# Mutational analysis of an antibody Fv against MPRIP

The target was human myosin phosphatase Rho-interacting protein (MPRIP).

Target sequence: KPIYGGWLLLAPDGTDFDNPVHRSRKWQRRFFILYEHGLLRYALDEMPTTLPQGTINMNQCTDVVDGEGRTGQKFSLCILTPEKEHFIRAETKEIVSGWLEMLMVYPR

Starting Fv, with heavy chain (HC) and light chain (LC) each numbered sequentially: VH: EVQLVESGGGLVQPGRSLRLSCAASGFTFSSYAMHWVRQAPGKGLEWVSTISGKGYETYYADSVEGRFTISRDNAKNSLYLQMNSLRAEDTAVYYCAKDYPGDEGYFDSWGQGTLVTVSS VL: DIQMTQSPSSLSASVGDRVTITCRASQSIKSFLAWYQQKPGKAPKLLIYAASTLQSGVPSRFSGSGSGTDFTLTISSLQPEDVATYYCQQYDWWPLTFGQGTKVEIK

Modelled complex:
């Protein structure tokens, strides 16, 4: 059922990258798990029994785009859904490339 | 059991350098962000610096940025703080602290601290 | 920087009293607030995280509440071993910042 997973940094809900003060907002390190039915969930650690902090329904995703222009951070992606924008970033290029590959199948 | 043991504190003159070490055990060191937090004698707590588990990201308080460098050696389970251009206001007990899973920014384990005194 | 202001700076109370300490953030930190207890000569100890979640091993007489900018630590029945200085700390924004501390003593 899970098809991909790993640690990513998630911008807190309500972060407005057009507001310079929000550049000081601390990104949250979360363990993300992508399930084959398009549920992307994240939690405080990698244990399956840990209560998720939140989810992103990739079946409602309209686009996954490079996030650097919006966030000012390398290795970042913006996941667009009708409800809100989700901003994630990885510590390395290799990690973000793997995630992009897995997530790009959903927008259509 | 998580253990964090700081060392390297002492008396040093202004303008000089000192390197602090923190030996960690009882957890998978490379999986957690680590922090330095200091406390001047008789004063409150002040966050100094943070380093991510793999070491790719570092953060510093404005009062130390450009002078202090946080680093880690995951093979040795050790955290370091290189303190250059020391000033009297850097006098404090320096604590090594472990982040919570998920690198939240709060400290679930602390060492006992090492005293740094910067005085002429 | 987020300024964290604790009230009161110190207090004295009797064993068994209900003790309340407040912490105010200069802007919203949602619920990203921790409380620490520090006894003289010792390192701080985490009591509460996420504003209201009790750390494992911490006595149930400790509780936390609040969100946004106003937070409270409560000791429902003060015990002699609770003599300490208490600090709040926000972790929503860089830099991480602490309140100035509240010293709790027994009368």
């Amino acid at each position: 059922k899970p098809i991909y997973g790993g640690w990513l940094l998630l911008a807190p809900d309500g972060t407005d990258f057009d507001n310079p003060v929000h550049r000081s907002r601390k990104w949250q390190r979360r363990f993300f798990i992508l399930y084959e039915h398009g549920l992307l969930r994240y939690a405080l650690d990698e244990m399956p029994t840990t209560l998720p902090q939140g989810t992103i329904n990739m079946n409602q995703c309209t686009d996954v785009v490079d996030g650097e222009g919006r966030t000012g951070q390398k290795f970042s992606l913006c996941i667009l859904t009708p409800e809100k924008e989700h901003f994630i970033r990885a510590e390395t290029k290799e990690i973000v490339s793997g995630w992009l590959e897995m997530l790009m199948v959903y927008p259509r | 059991e998580v253990q964090l043991v700081e060392s390297g504190g002492g008396l040093v003159q202004p303008g000089r350098s000192l390197r602090l070490s923190c030996a960690a055990s009882g957890f998978t060191f490379s999986s957690y962000a680590m922090h330095w937090v200091r406390q001047a004698p008789g004063k409150g707590l002040e966050w100094v610096s943070t380093i991510s588990g793999k070491g790719y990201e570092t953060y510093y308080a404005d009062s130390v940025e450009g002078r202090f460098t946080i680093s880690r050696d995951n093979a040795k389970n050790s955290l370091y703080l290189q303190m250059n251009s020391l000033r009297a206001e850097d006098t404090a007990v320096y604590y090594c602290a472990k982040d919570y899973p998920g690198d939240e920014g709060y400290f679930d384990s602390w060492g006992q601290g090492t005293l740094v005194t910067v005085s002429s | 920087d987020i300024q964290m202001t604790q009230s009161p700076s110190s207090l004295s109370a009797s064993v068994g009293d209900r003790v309340t300490i407040t912490c105010r953030a200069s802007q919203s930190i949602k619920s990203f607030l921790a409380w620490y207890q520090q006894k003289p000569g010792k390192a701080p100890k985490l009591l509460i995280y996420a504003a209201s979640t009790l750390q494992s091993g911490v006595p149930s007489r400790f509780s936390g509440s609040g969100s946004g900018t106003d937070f409270t630590l409560t000791i429902s029945s003060l015990q002699p071993e609770d003599v300490a200085t208490y600090y709040c700390q926000q972790y929503d924004w860089w830099p991480l910042t602490f309140g100035q501390g509240t010293k709790v003593e027994i009368k």

All structures and binding effects described here were predicted computationally, and none was measured experimentally.

## 1. HC K54A

HC K54A, in CDR-H2, was predicted to leave binding about the same, so the starting design remained the current lead. Both lysine and alanine only grazed target Glu91. HC Ser52 gained a hydrogen bond to that glutamate, while LC Lys30 lost one to the backbone of target Asp13.

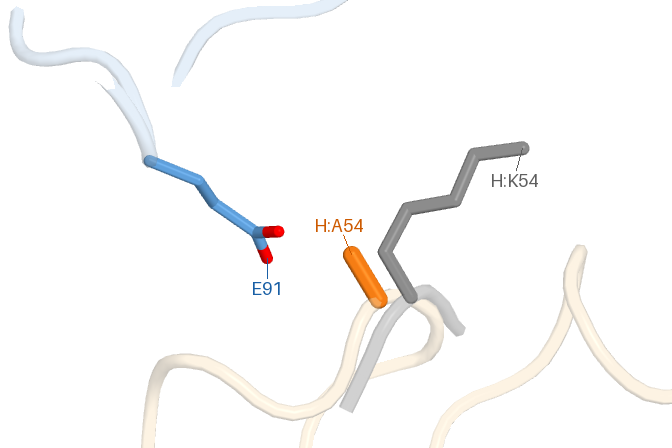
HC K54A beside target Glu91, with the old side chain in gray, the new one in orange and the target in blue. The close-ups each come from a single predicted structure, whose polar contacts are dashed; some don't hold up in repeat predictions, and the text doesn't count them.

## 2. LC D92Y

Predicted binding was essentially unchanged by LC D92Y in CDR-L3, and the mutation was not kept. Aspartate had formed a salt bridge with target Arg25. Tyrosine instead hydrogen-bonded to that arginine and packed against both it and target Pro12, preserving the backbone hydrogen bond to target Lys26. These contacts may have compensated for the lost charge pair.

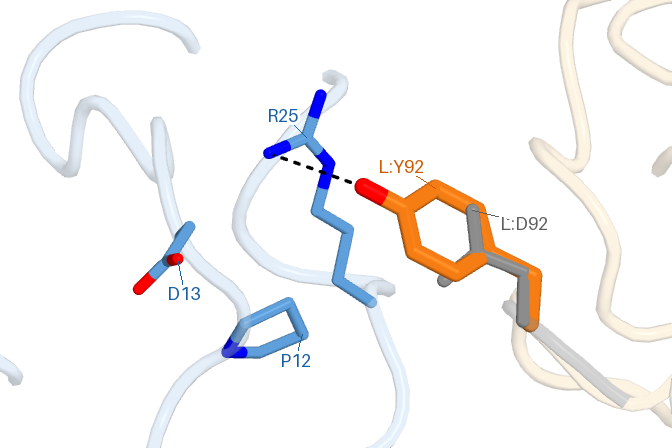
LC D92Y with target Pro12, Asp13 and Arg25.

## 3. HC K54S

HC K54S was predicted to strengthen binding and gave a new lead. Where lysine had scarcely reached target Glu91, serine formed a hydrogen bond to it, and HC Pro101 also settled against target Leu44. Since alanine had made no difference, the benefit probably came from offering the carboxylate a short hydroxyl donor rather than from simply removing lysine.

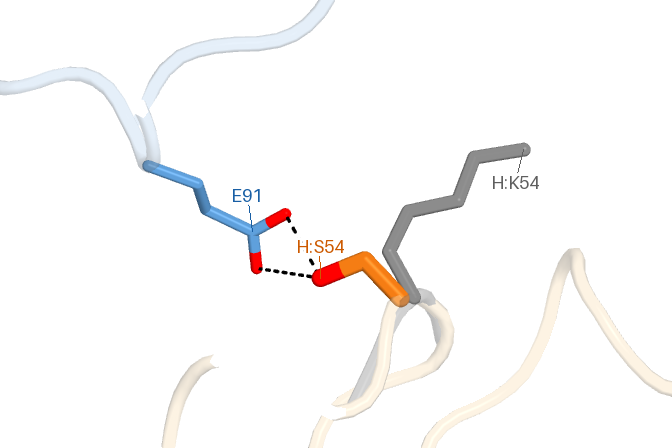
HC K54S with target Glu91.

## 4. HC S31E and LC W93H

Together, HC S31E in CDR-H1 and LC W93H in CDR-L3 were predicted to destabilize the complex severely, and both were discarded. In the current lead, HC Ser31 lay at the margin of target Arg29, while LC Trp93 rested against target Val21, His22 and Arg25. The variant could not be placed reliably on the target, so its contacts offered no explanation. The smaller, more polar histidine may have covered this patch poorly, but neither mutation was tested alone.

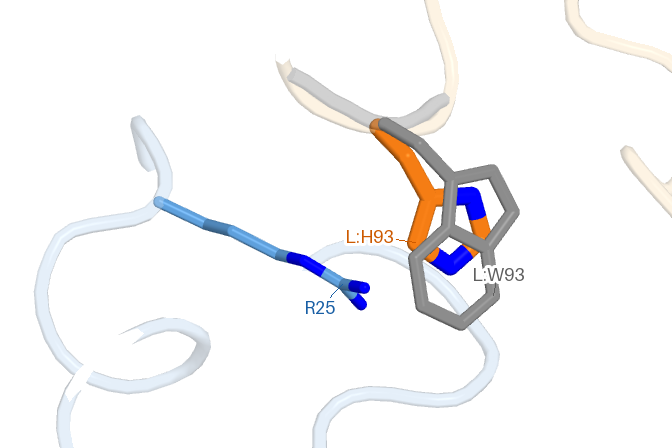
LC W93H near target Arg25, with the previous binder superimposed on the new pose.

## 5. LC K30W and LC W93Y

The combination of LC K30W in CDR-L1 and LC W93Y in CDR-L3 was predicted to stabilize the complex and was carried forward. LC Lys30 had hydrogen-bonded to the backbone of target Asp13, but had also held a positive charge near target Arg25. Tryptophan removed that charge and packed against target Asp13 and Gly14.

LC Tyr93 retained the contacts with target Val21, His22 and Arg25 and added Ser24. Elsewhere, LC Phe32 met target Gln28, and HC Glu104 lost a backbone hydrogen bond to target Lys26. Reduced repulsion and broader packing could both have helped, and the contributions of the two mutations could not be separated.

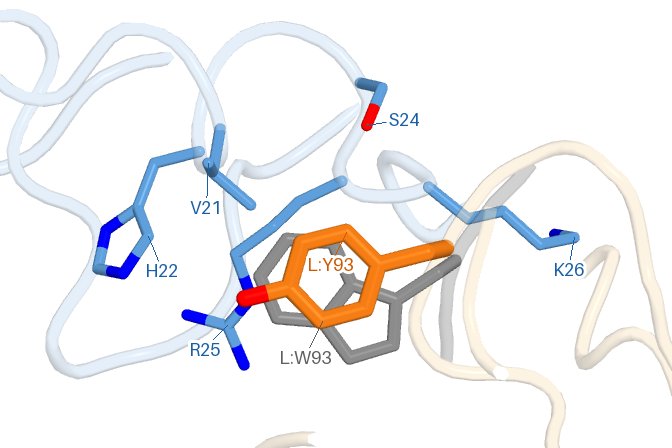
LC W93Y with target Val21, His22, Ser24, Arg25 and Lys26.

## 6. HC G102W

HC G102W, in CDR-H3, was predicted to weaken binding and was set aside. Glycine had made only marginal contact with target Arg29, whereas tryptophan lay against target Trp7 and Asp45 and hydrogen-bonded to the backbone of target Leu44. However, LC Phe32 lost its packing with target Gln28, as did LC Tyr93 with target Val21. Accommodating the bulky indole may have disturbed the fit elsewhere.

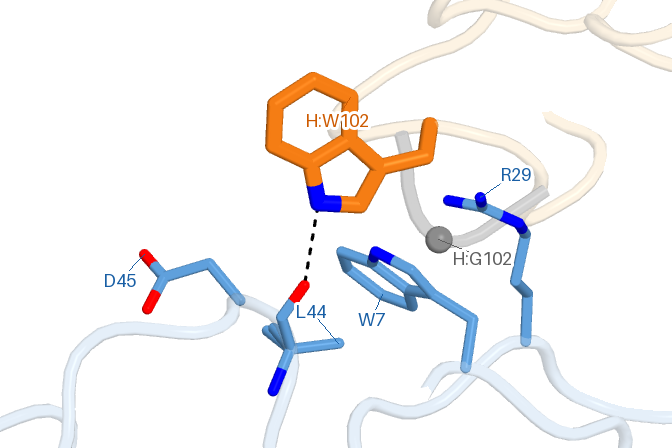
HC G102W with target Trp7, Arg29, Leu44 and Asp45, with the previous binder overlaid on the new pose.

## 7. HC P101Y

HC P101Y, also in CDR-H3, had no appreciable effect on predicted binding, and the current lead stood. Proline had only brushed target Arg29 and Leu44 in that design. Tyrosine packed against target Trp7, Leu44 and Asp45 and hydrogen-bonded to Glu46. Contacts elsewhere were both gained and lost, and they did not explain why the richer interface brought no advantage.

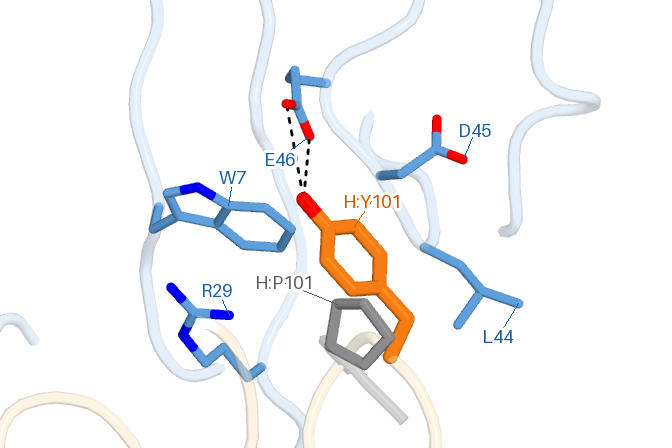
HC P101Y with target Trp7, Arg29, Leu44, Asp45 and Glu46.

## 8. HC E104L

Weaker binding was predicted for HC E104L in CDR-H3, so glutamate was retained. The mutation exchanged a salt bridge with target Arg30 for hydrophobic contact with target Leu44. Among other shifts, HC Glu57 approached the similarly charged target Glu91. Nonpolar packing appeared to be a poor substitute for pairing with the arginine.

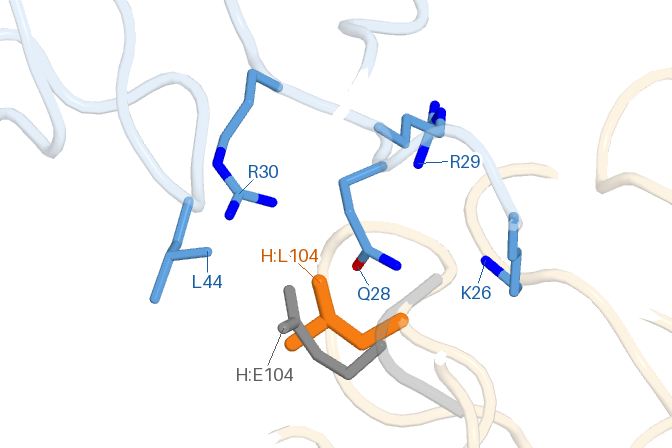
HC E104L with target Lys26, Gln28, Arg29, Arg30 and Leu44.

## 9. HC G102Y

HC G102Y was predicted to strengthen binding, and this variant became the current lead. Tyrosine packed against target Trp7 and Asp45, a surface that glycine had no side chain to cover. As with tryptophan in step 6, LC Phe32 lost its packing with target Gln28, but this time LC Tyr93 kept its contact with target Val21. The smaller ring may have filled the space with less disturbance to the rest of the interface.

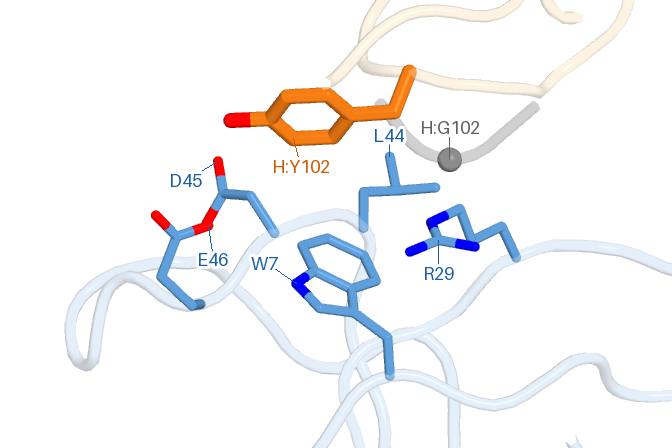
HC G102Y with target Trp7, Arg29, Leu44, Asp45 and Glu46, with the previous binder superimposed on the new pose.

## 10. HC E104Y

HC E104Y was predicted to destabilize the complex greatly and was rejected. Like leucine, tyrosine gave up the salt bridge with target Arg30 and lay against target Leu44. Its neighbours also changed: HC Pro101 lost packing with target Leu44, HC Tyr102 traded target Asp45 for Arg29, and HC Asp103 lost a salt bridge with target Lys26. The two replacements together suggested that the negative charge mattered, with the ring perhaps further disrupting the loop.

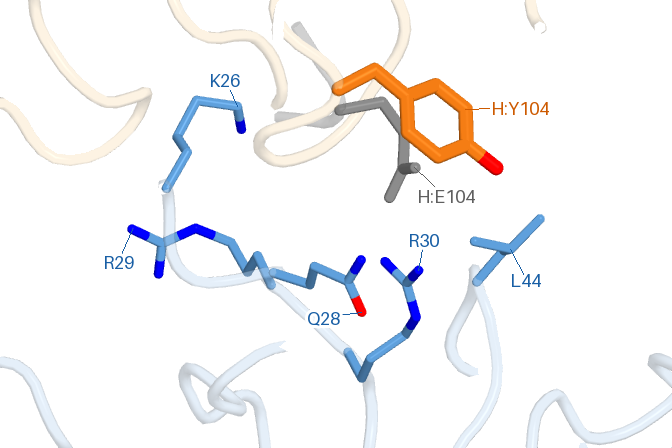
HC E104Y with target Lys26, Gln28, Arg29, Arg30 and Leu44.

## 11. LC Y91D

In CDR-L3, LC Y91D was predicted to weaken binding and was not adopted. Neither residue made more than slight contact with target Lys26, so the added acid formed no salt bridge there. HC Pro101 lost packing with target Leu44 and LC Trp30 with target Gly14, while the polar contacts of CDR-H3 rearranged. Direct contacts did not account for the result, although tyrosine may have supported the surrounding loops.

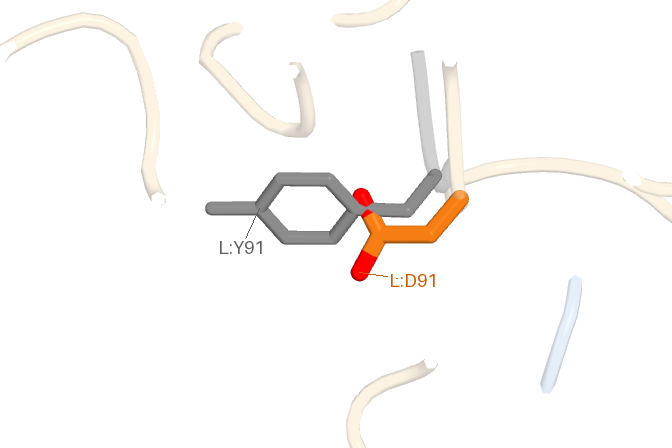
LC Y91D, with no target residue near enough to be drawn.

## 12. LC F32W

The predicted stability of the complex was about the same with LC F32W in CDR-L1, leaving the current lead in place. Phenylalanine had skimmed target Arg25, and tryptophan extended toward target Gln28 and Arg30 without engaging any of them closely. HC Asp103 regained a salt bridge with target Arg29 that the starting design had held, and LC Trp30 exchanged packing with target Asp13 for Arg25. A larger ring alone seemed to offer little.

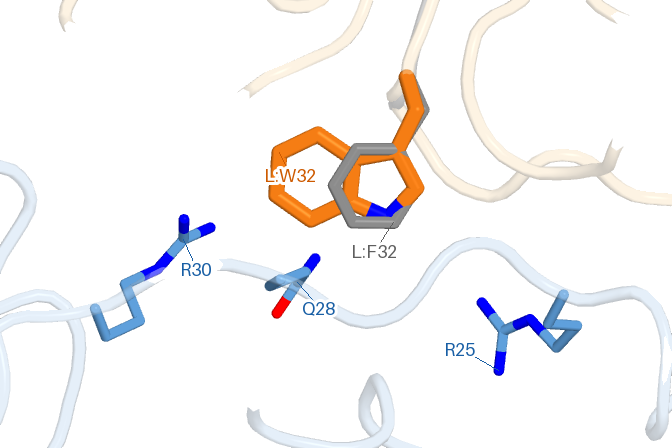
LC F32W with target Arg25, Gln28 and Arg30.

## 13. LC F32Y

LC F32Y was predicted to stabilize the complex and was incorporated into the current lead. Tyrosine formed a hydrogen bond to target Gln28, which phenylalanine had no hydroxyl to make. The salt bridge between HC Asp103 and target Arg29 also returned, but it had done so without net benefit in step 12. The new hydrogen bond was therefore the likelier cause.

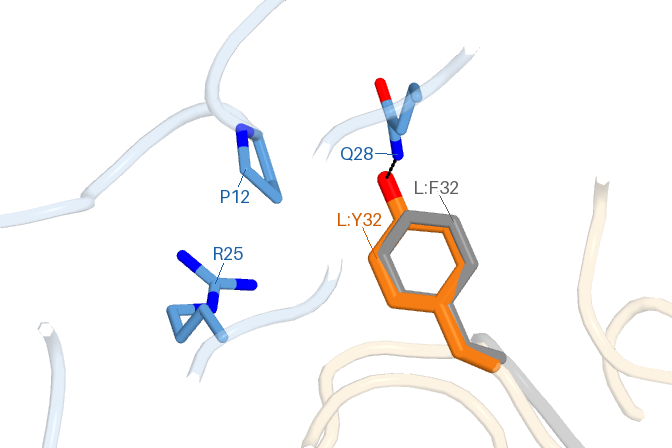
LC F32Y with target Pro12, Arg25 and Gln28.

## 14. LC D92W

Binding was predicted to weaken with LC D92W, and aspartate was kept. Tryptophan packed against target Pro12 and Arg25 and preserved the backbone bond to target Lys26, but the salt bridge with Arg25 disappeared. LC Trp30 also lost packing with target Asp13. Unlike tyrosine in step 2, tryptophan made no hydrogen bond to the arginine, suggesting that packing alone could not replace a polar partner.

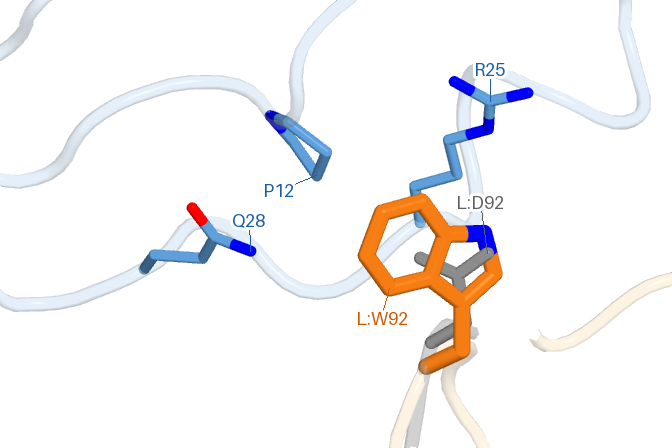
LC D92W with target Pro12, Arg25 and Gln28.

## The best design and the preferences of MPRIP

The best design came from step 13 and carried HC K54S and G102Y with LC K30W, F32Y and W93Y. It was predicted to bind far more strongly than the starting Fv, and its interface was modelled with confidence.

Final sequence: VH: EVQLVESGGGLVQPGRSLRLSCAASGFTFSSYAMHWVRQAPGKGLEWVSTISGSGYETYYADSVEGRFTISRDNAKNSLYLQMNSLRAEDTAVYYCAKDYPYDEGYFDSWGQGTLVTVSS VL: DIQMTQSPSSLSASVGDRVTITCRASQSIWSYLAWYQQKPGKAPKLLIYAASTLQSGVPSRFSGSGSGTDFTLTISSLQPEDVATYYCQQYDYWPLTFGQGTKVEIK

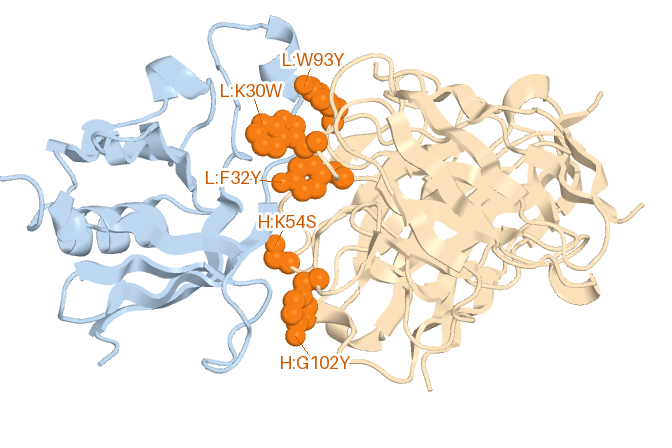
The final complex, with the target in pale blue, the binder in pale orange and side chains that differ from the start as orange spheres.

The predictions favored acidic side chains facing the target's basic stretch. LC Asp92 paired with target Arg25, HC Asp103 with target Lys26 and Arg29, and HC Glu104 with target Arg30. Hydroxyl groups were favored where they reached a polar partner, as with HC Ser54 at target Glu91 and LC Tyr32 at target Gln28.

Aromatic residues supplied the surrounding packing. HC Tyr102 covered target Trp7 and Asp45, while LC Trp30 and Tyr93, favored as a pair, covered the target's Asp13 loop and Val21 helix, respectively. Other contacts persisted without being tested: HC Tyr56 with target Glu91 and Thr92, HC Glu57 with target Arg89, and LC Trp94 with target Ser24 and Lys26.

The predictions disfavored trading a salt bridge for packing alone at HC 104 or LC 92, as well as tryptophan at HC 102, aspartate at LC 91, and HC S31E combined with LC W93H. Extra bulk at HC 101, or tryptophan at LC 32, brought no predicted gain. Overall, they favored a binder that kept its charge pairs and added hydroxyls and rings sized to each site.